The target was a DnaJ domain-containing protein from an Anaerolineae bacterium, and the sequence used may represent just one of its domains.

Target sequence: MLQDAKLDIAYKQLGLTRDAVEDDVKSAFRKLARECHPDVSHLPKEEAEHRFRAIIEAYTYIRTTNGW

Starting nanobody (both chains numbered sequentially, not by an antibody scheme): DVQLVESGGGSVQAGGSLRLSCAASGKYSGLKILGWFRQAPGKEREGVAAGLSNVDLTYYADSVKGRFTVSLDNAENTVYLQMNSLKPEDTALYYCAAGRRYHIAALSPSYYDYWGQGTQVTVSS

Predicted starting complex, target first:
């Protein structure tokens, strides 16, 4: 199986390792996405939006790569 | 380049249900958010429900939480709004909208690039 450094980075962005199961990845994504909400986040709005999009990109890459 | 057409509006008694559909044509794969908005006569357009494409995130106005469900069908290029337990206050012209960028709590009209013509929902007591 090919090692994909990009895949490892995506798991790290969700606070996980490659051995995480699908439900762990989904739960981590939903928690991180909720934390970016303006009512919760202490980040400036622009920075929170940037992090939100990065989290989505990581999650989407993991799902696509694993066929989920 | 993206065209949105709503359907499924109509008249129903309070407590009833309706399902709105929005068919997208053109370059659907580039859309990041899809939402439903409504406007009653003399009022400003307000966000009702929104879904973010390719992720399992949805957002709802407080007034419709628990009653309305937004869902996406990529195979049919269609977004739906299931409206249950309808109230006279839900009477409005309902619009489908689509946007090219992800946004947190995507219920602001300013986030959306493409708009449908609207479908009327009338709820009588």
């Amino acid at each position: 199986m090919l090692q994909d450094a990009k895949l490892d980075i995506a798991y790290k962005q969700l606070g996980l390792t490659r051995d995480a199961v699908e439900d762990d990845v989904k739960s981590a994504f939903r928690k991180l996405a909720r934390e970016c909400h303006p009512d919760v986040s202490h980040l400036p709005k622009e920075e929170a939006e940037h992090r939100f999009r990065a989290i989505i990109e990581a999650y989407t890459y993991i799902r696509t790569t694993n066929g989920w | 380049d993206v065209q949105l057409v709503e359907s499924g509006g109509g008249s129903v008694q309070a407590g009833g249900s309706l399902r709105l559909s929005c068919a997208a044509s053109g370059k659907y794969s580039g859309l990041k958010i899809l939402g439903w908005f409504r406007q009653a006569p003399g009022k400003e357009r307000e966000g009702v429900a929104a879904g973010l494409s390719n992720v399992d995130l949805t957002y709802y106005a407080d007034s419709v939480k628990g009653r309305f469900t937004v869902s996406l069908d990529n195979a049919e290029n269609t977004v739906y709004l299931q409206m249950n337990s309808l109230k006279p206050e839900d009477t409005a012209l309902y619009y489908c909208a689509a946007g090219r960028r992800y946004h947190i709590a995507a219920l602001s009209p300013s986030y959306y690039d493409y708009w449908g013509q609207g479908t009327q929902v009338t709820v009588s007591s």

Every structure and binding outcome described here came from computation, and none was measured experimentally.

## Trial 1: V55E, Y102F and H103G

The starting nanobody served as the first template. Its V55, in CDR2, lay against target F29 and Y59. In CDR3, Y102 packed against target I56 and made a backbone hydrogen bond to R53, while H103 only grazed E49, F52 and R53. Together, V55E, Y102F and H103G gave a large predicted loss, and no reliable complex emerged. A carboxylate may have been poorly suited to the aromatic patch, and glycine may have loosened the loop, but neither effect was isolated.

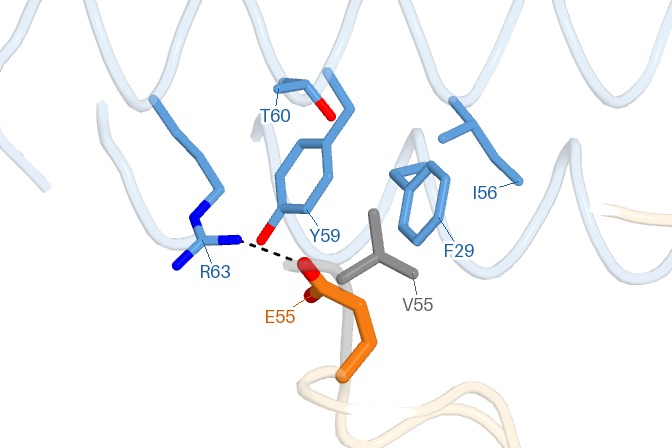
V55E is shown near target F29, Y59 and R63, with the old side chain in gray, the new one in orange and target residues in blue. Here and below, any dashes link polar atoms that lie close in one sampled model; the description keeps to bonds found in a majority of the models.

## Trial 2: Y59R, Y102M and I104F

Binder Y59 in CDR2 brushed target F52, Y102 contacted R53 and I56, and I104 sat among C36, H37, A48, E49 and F52. Introducing Y59R, Y102M and I104F was expected to reduce affinity sharply. The variant could not be placed with confidence. Phenylalanine may have been too bulky for the enclosed site at 104, although the other mutations could also have been responsible.

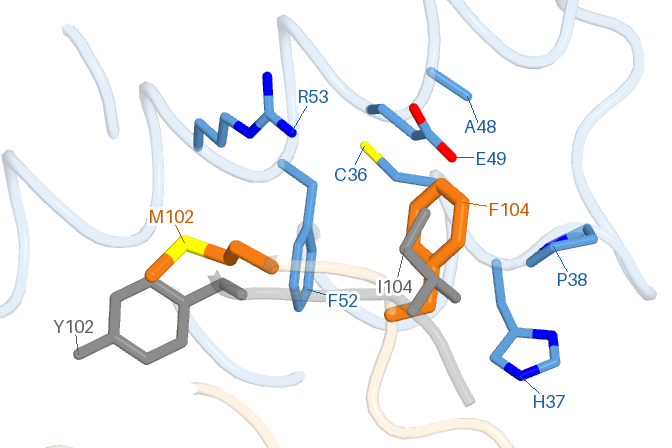
I104F and Y102M are shown with target C36, H37, E49, F52 and R53.

## Trial 3: D56S and A105T

D56S replaced a CDR2 aspartate that formed salt bridges with target K26 and R30 and a backbone hydrogen bond to R30. A105T altered a CDR3 residue resting on target H37. Predicted binding was essentially unchanged, and the template was retained. S56 kept the backbone bond without the salt bridges, and T105 still met H37. The ion pairs therefore seemed dispensable, as solvent-exposed ones often are, unless threonine had compensated for them.

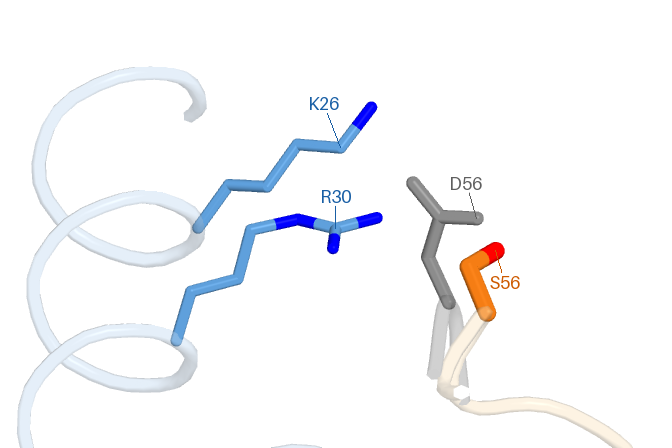
D56S is shown beside target K26 and R30.

## Trial 4: N54G, Y102R and I104V

N54G changed the CDR2 residue that made a backbone hydrogen bond to target R63. It was combined with Y102R, at the contact with R53 and I56, and I104V, at the site between H37 and F52. A large predicted loss followed, with no dependable binding geometry. Arginine would have brought a positive charge near target R53, and valine would have offered less surface for packing, so several explanations remained open.

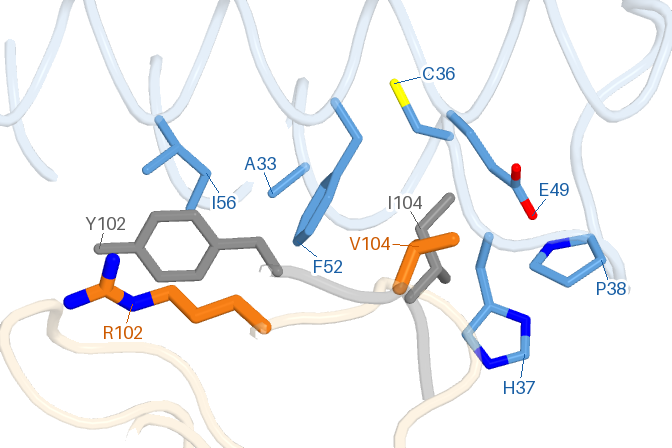
I104V and Y102R are shown with target C36, H37, F52 and I56.

## Trial 5: D56Y, Y59L and Y102F

This trial applied D56Y to the partner of target K26 and R30, Y59L to the binder tyrosine that skimmed F52, and Y102F to the ring on I56. The combination was expected to reduce affinity greatly, and its placement on the target was uncertain. Y102F removed only a hydroxyl group, whereas the CDR2 mutations altered size and shape considerably. They were thus plausible causes, though unproven ones.

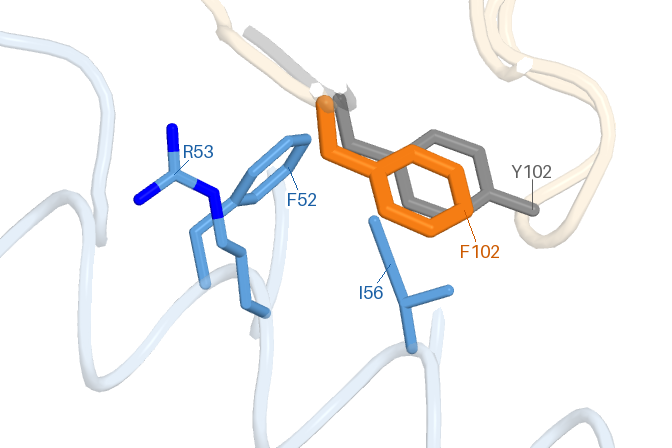
Y102F is shown near target F52, R53 and I56, with the variant laid onto the template's pose.

## Trial 6: H103S, I104P and A105F

Three consecutive CDR3 residues were changed by H103S, I104P and A105F. In the template, H103 lay at the margin of the interface, I104 was surrounded by target C36, H37, A48, E49 and F52, and A105 touched H37. The result was a predicted gain, and this variant became the template.

S103 made little contact, P104 packed against target C36, E49 and F52, and F105 reached P38, K45 and E49. Elsewhere, binder Y59, Y102 and Y111 gained packing against target H37, F52 and K45, respectively, while D56 lost its salt bridge to K26. Proline restricts the backbone and may have held the loop in a favorable shape, but the gain could only be assigned to the three mutations together.

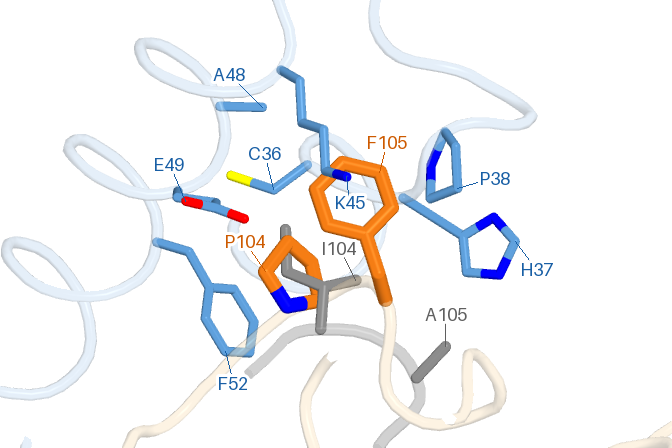
I104P and A105F are shown with target C36, P38, K45, E49 and F52.

## Trial 7: L52I, V55Y and D56T

In CDR2, L52 packed against target F52, V55 against F29, and D56 paired with R30. The mutations L52I, V55Y and D56T produced a large predicted loss and left no credible model of the complex. Since serine had been tolerated at 56, removal of the charge seemed an insufficient explanation. Altered branching at 52 or the much larger ring at 55 may have spoiled the hydrophobic fit.

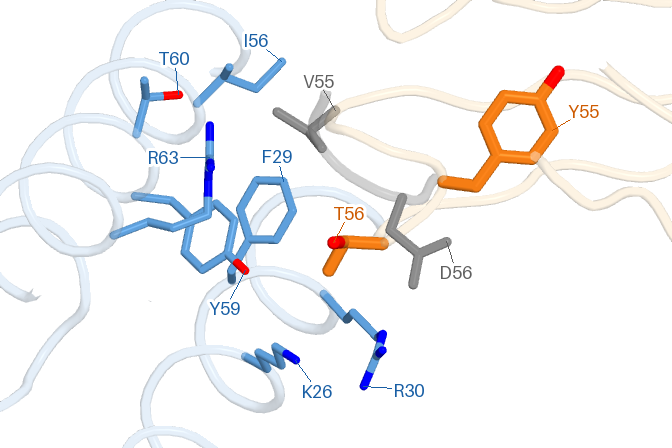
D56T and V55Y are shown with target K26, F29, R30 and Y59.

## Trial 8: R101Y, Y102L and Y111Q

Binder R101 lay against target R53 despite their like charges. Y102 covered F52 and I56, and Y111, also in CDR3, packed against and hydrogen-bonded to K45 and E49. With R101Y, Y102L and Y111Q, predicted affinity fell steeply, and the binding mode was unresolved. Any relief of charge repulsion was apparently outweighed, perhaps because leucine could not reproduce the broad, flat contact of the ring at 102.

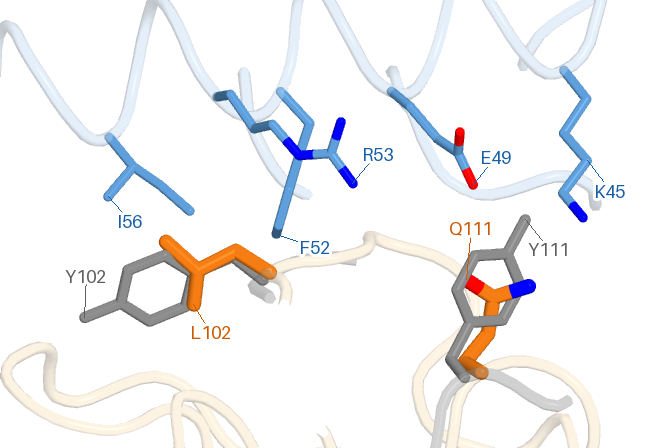
Y102L and Y111Q are shown with target K45, E49, F52 and I56.

## Trial 9: S103H, F105N and Y111N

S103H restored histidine where serine had scarcely reached target E49 and F52. F105N replaced the ring on P38, K45 and E49, and Y111N replaced the tyrosine bound to K45 and E49. These mutations were expected to enhance affinity, and all were carried into a new template that retained P104.

H103 now hydrogen-bonded to target R53, and N105 kept the contact with P38. N111 had no persistent partner, and binder Y59 no longer packed against H37. The new hydrogen bond may have helped, and small polar residues may have suited this charged edge of the site, but the contacts did not fully explain a gain accompanied by less packing.

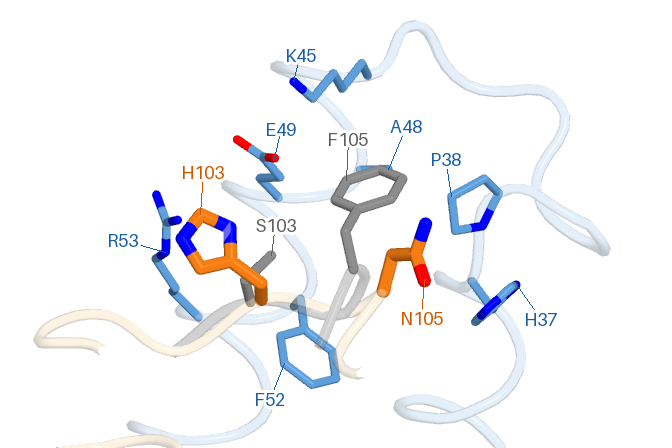
F105N and S103H are shown with target P38, K45, E49 and R53.

## Trial 10: D56N, H103S and N105F

In the template, D56 made only its backbone hydrogen bond to target R30, H103 bonded to R53, and N105 rested on P38. D56N, H103S and N105F left predicted affinity about level, so the template stood. N56 preserved the backbone bond, S103 hydrogen-bonded to E49, and F105 spread across P38, K45, A48 and E49. Binder Y59 also regained H37. Serine with phenylalanine thus appeared to be a comparable alternative to histidine with asparagine.

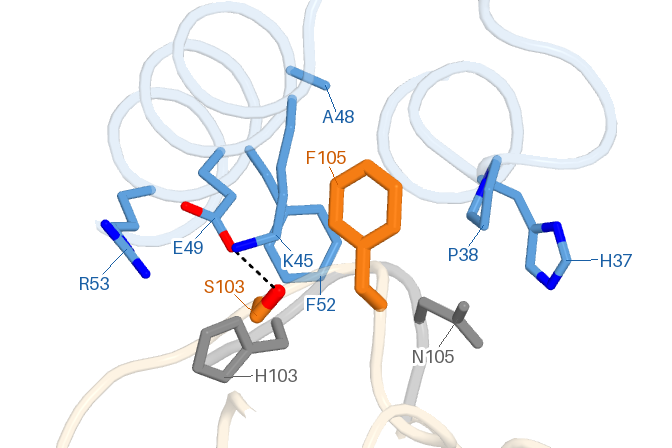
N105F and H103S are shown with target P38, K45, A48, E49 and R53.

## Trial 11: D56N and N105F

D56N and N105F were next applied at the contacts with target R30 and P38, with H103 left in place. This pair brought a large predicted loss. N56 still bonded to R30, but F105 lay on H37 and P38 without extending to K45, A48 or E49. Only position 103 distinguished this variant from the preceding one, which suggested that phenylalanine at 105 needed the smaller serine nearby to settle favorably.

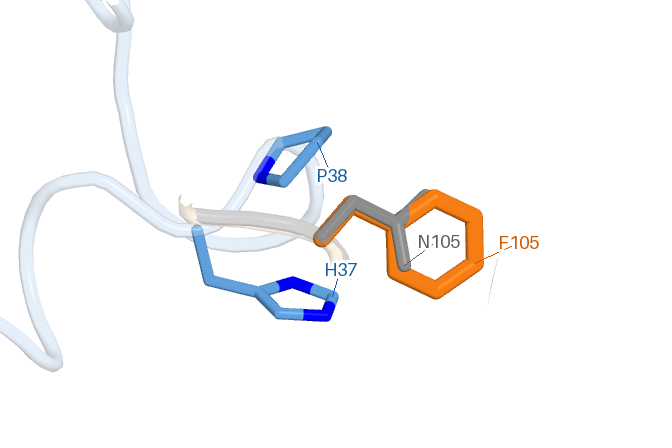
N105F is shown beside target H37 and P38.

## Trial 12: D56N, N105F and N111R

N111R, at a position without a lasting target contact, was combined with D56N at target R30 and N105F at P38. Affinity was expected to be much lower than the template's. N56 kept its backbone bond, and F105 touched P38 and K45. R111 formed a salt bridge with E49 but also approached the positively charged K45, which may have offset the attraction. Arginine did not rescue the other two mutations.

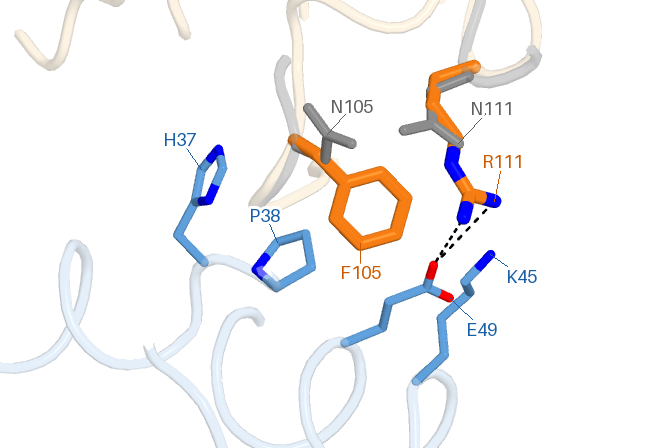
N105F and N111R are shown with target H37, P38, K45 and E49.

## Trial 13: L34F, N105F and N111R

L34F in CDR1 and N111R both altered residues with no stable target partner, while N105F altered the contact with P38. The predicted loss was again large. F34 remained off the interface, F105 met target H37 and P38, and R111 lay near both E49 and K45. Because D56 was intact here, its replacement was not necessary for a loss of this size.

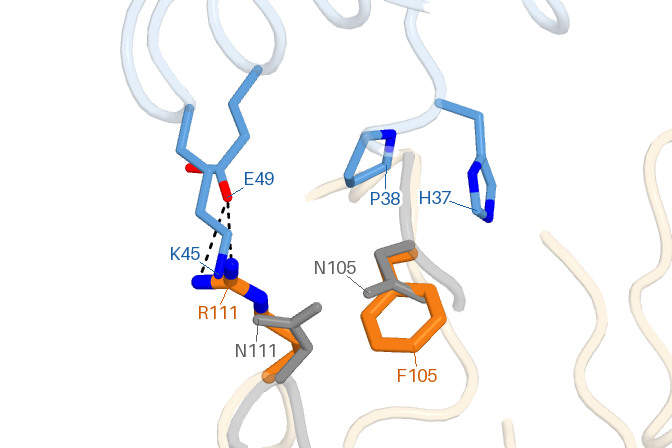
N105F and N111R are shown near target H37, P38, K45 and E49.

## Trial 14: D56N and N111R

D56N, at the backbone bond to target R30, was paired with N111R, at a position that made no regular contact. The variant was expected to reduce affinity. N56 now only grazed R30, and R111 again combined attraction to E49 with proximity to K45. The loss was smaller than in trial 12, which differed only by N105F, indicating a cost for phenylalanine in this background.

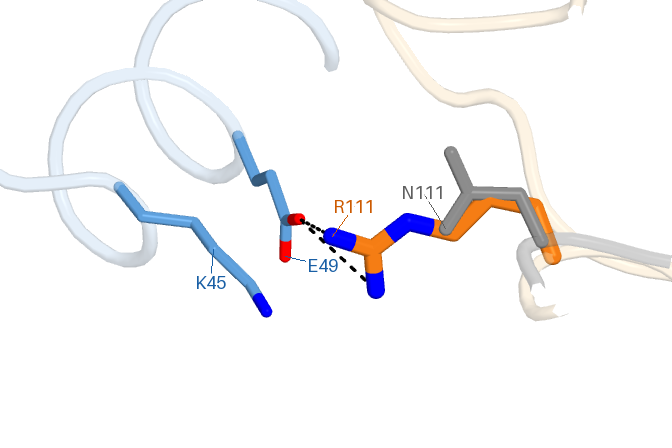
N111R is shown with target K45 and E49.

## Trial 15: L34F and N105F

L34F, away from the target surface, was paired with N105F, at target P38. A predicted loss resulted. F34 gained no lasting contact, and F105 packed against H37 and P38. This variant fared less poorly than that of trial 13, which also carried N111R, so the arginine appeared detrimental despite its salt bridge.

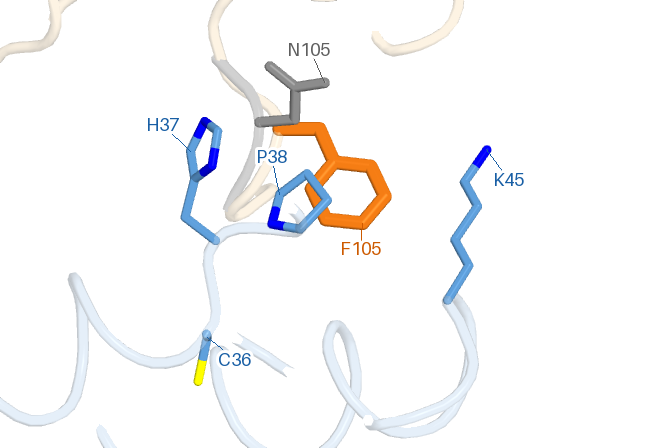
N105F is shown with target C36, H37, P38 and K45.

## Trial 16: Y102D, H103R and P104W

Y102D replaced the ring on target F52 and I56, H103R the hydrogen-bond partner of R53, and P104W the proline against C36, E49 and F52. Predicted binding deteriorated greatly, and no trustworthy pose was obtained. Each mutation had a plausible cost: aspartate put a charge on a hydrophobic surface, arginine could repel R53, and tryptophan demanded far more room than proline.

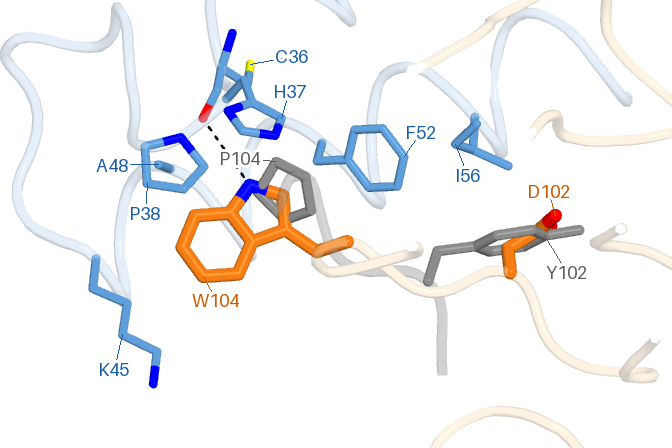
P104W and Y102D are shown with target C36, H37, F52 and I56.

## Trial 17: L57F and Y102F

L57F enlarged a CDR2 residue that packed against target F29, R30 and F52. Y102F removed the hydroxyl from the ring on F52 and I56. The pair yielded a predicted gain and was adopted as the template.

F57 lay along the target helix against F29, R30, A33 and R34, no longer touching F52. F102 preserved both the packing and the backbone bond to R53. N105 gained contact with H37, while H103 exchanged R53 for E49 as its hydrogen-bond partner. Broader coverage by F57 was a likely contributor, although it was not tested alone. The tolerance of F102 here suggested that the accompanying mutations had caused the losses in trials 1 and 5.

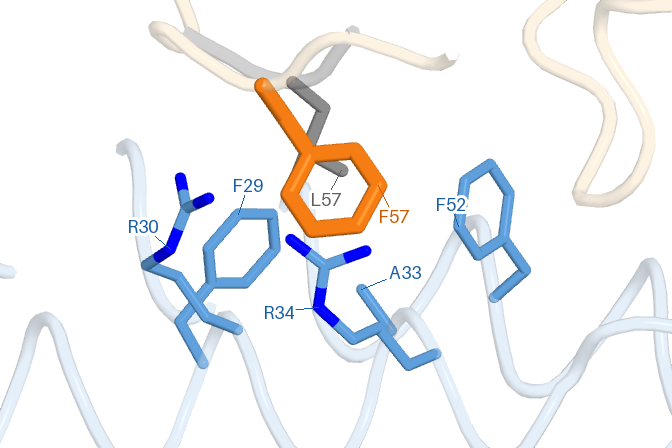
L57F is shown with target F29, R30, A33, R34 and F52.

## Trial 18: F102V, H103M and N105L

F102 covered target F52 and I56, H103 hydrogen-bonded to E49, and N105 bonded to H37 while packing against H37 and P38. F102V, H103M and N105L were expected to reduce affinity severely, and the position of the nanobody became uncertain. Losing an aromatic ring and two polar side chains at once may have removed both packing and orientation from the loop.

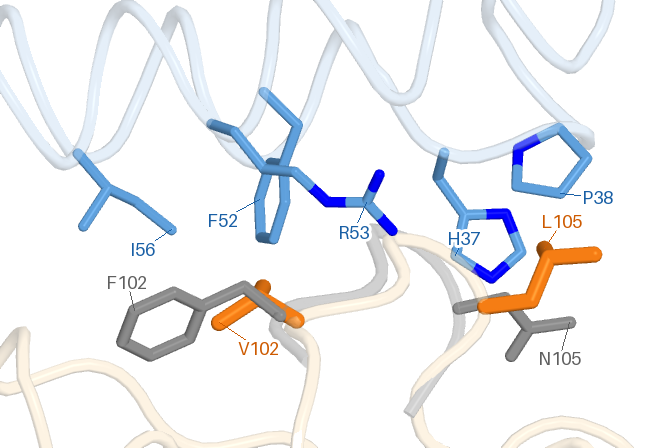
F102V and N105L are shown near target H37, P38, F52 and I56, with the variant laid onto the template's pose.

## What the predictions favored

The best design came from trial 17. It differed from the start by L57F, Y102F, I104P, A105N and Y111N, and showed a large predicted gain with a confidently modelled interface.

Final sequence: DVQLVESGGGSVQAGGSLRLSCAASGKYSGLKILGWFRQAPGKEREGVAAGLSNVDFTYYADSVKGRFTVSLDNAENTVYLQMNSLKPEDTALYYCAAGRRFHPNALSPSNYDYWGQGTQVTVSS

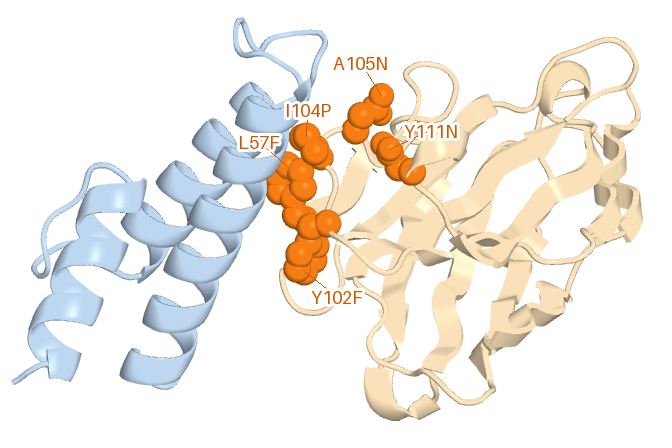
The final complex is shown with the target in pale blue, the binder in pale orange and the side chains that differ from the start as orange spheres.

The predictions favored hydrophobic coverage of the target's helices by two loops. In CDR2, this meant leucine at 52 against target F52, valine at 55 against F29 and Y59, and phenylalanine at 57 along F29, R30, A33 and R34. Binder positions 54 and 56 supplied backbone hydrogen bonds to R63 and R30, and a negative charge at 56 appeared optional. In CDR3, the favored residues were an aromatic at 102 over target F52 and I56, a compact proline at 104 against C36, E49 and F52, and polar histidine and asparagine at 103 and 105, bonding to E49 and H37.

The combinations to avoid included phenylalanine at 105 alongside H103, and arginine at 111, where target K45 lay beside E49. Every variant with a non-aromatic residue at 102, a large aromatic at 104, or a charged or bulky residue at 55 also incurred a large predicted loss, although those mutations were always tested together with others.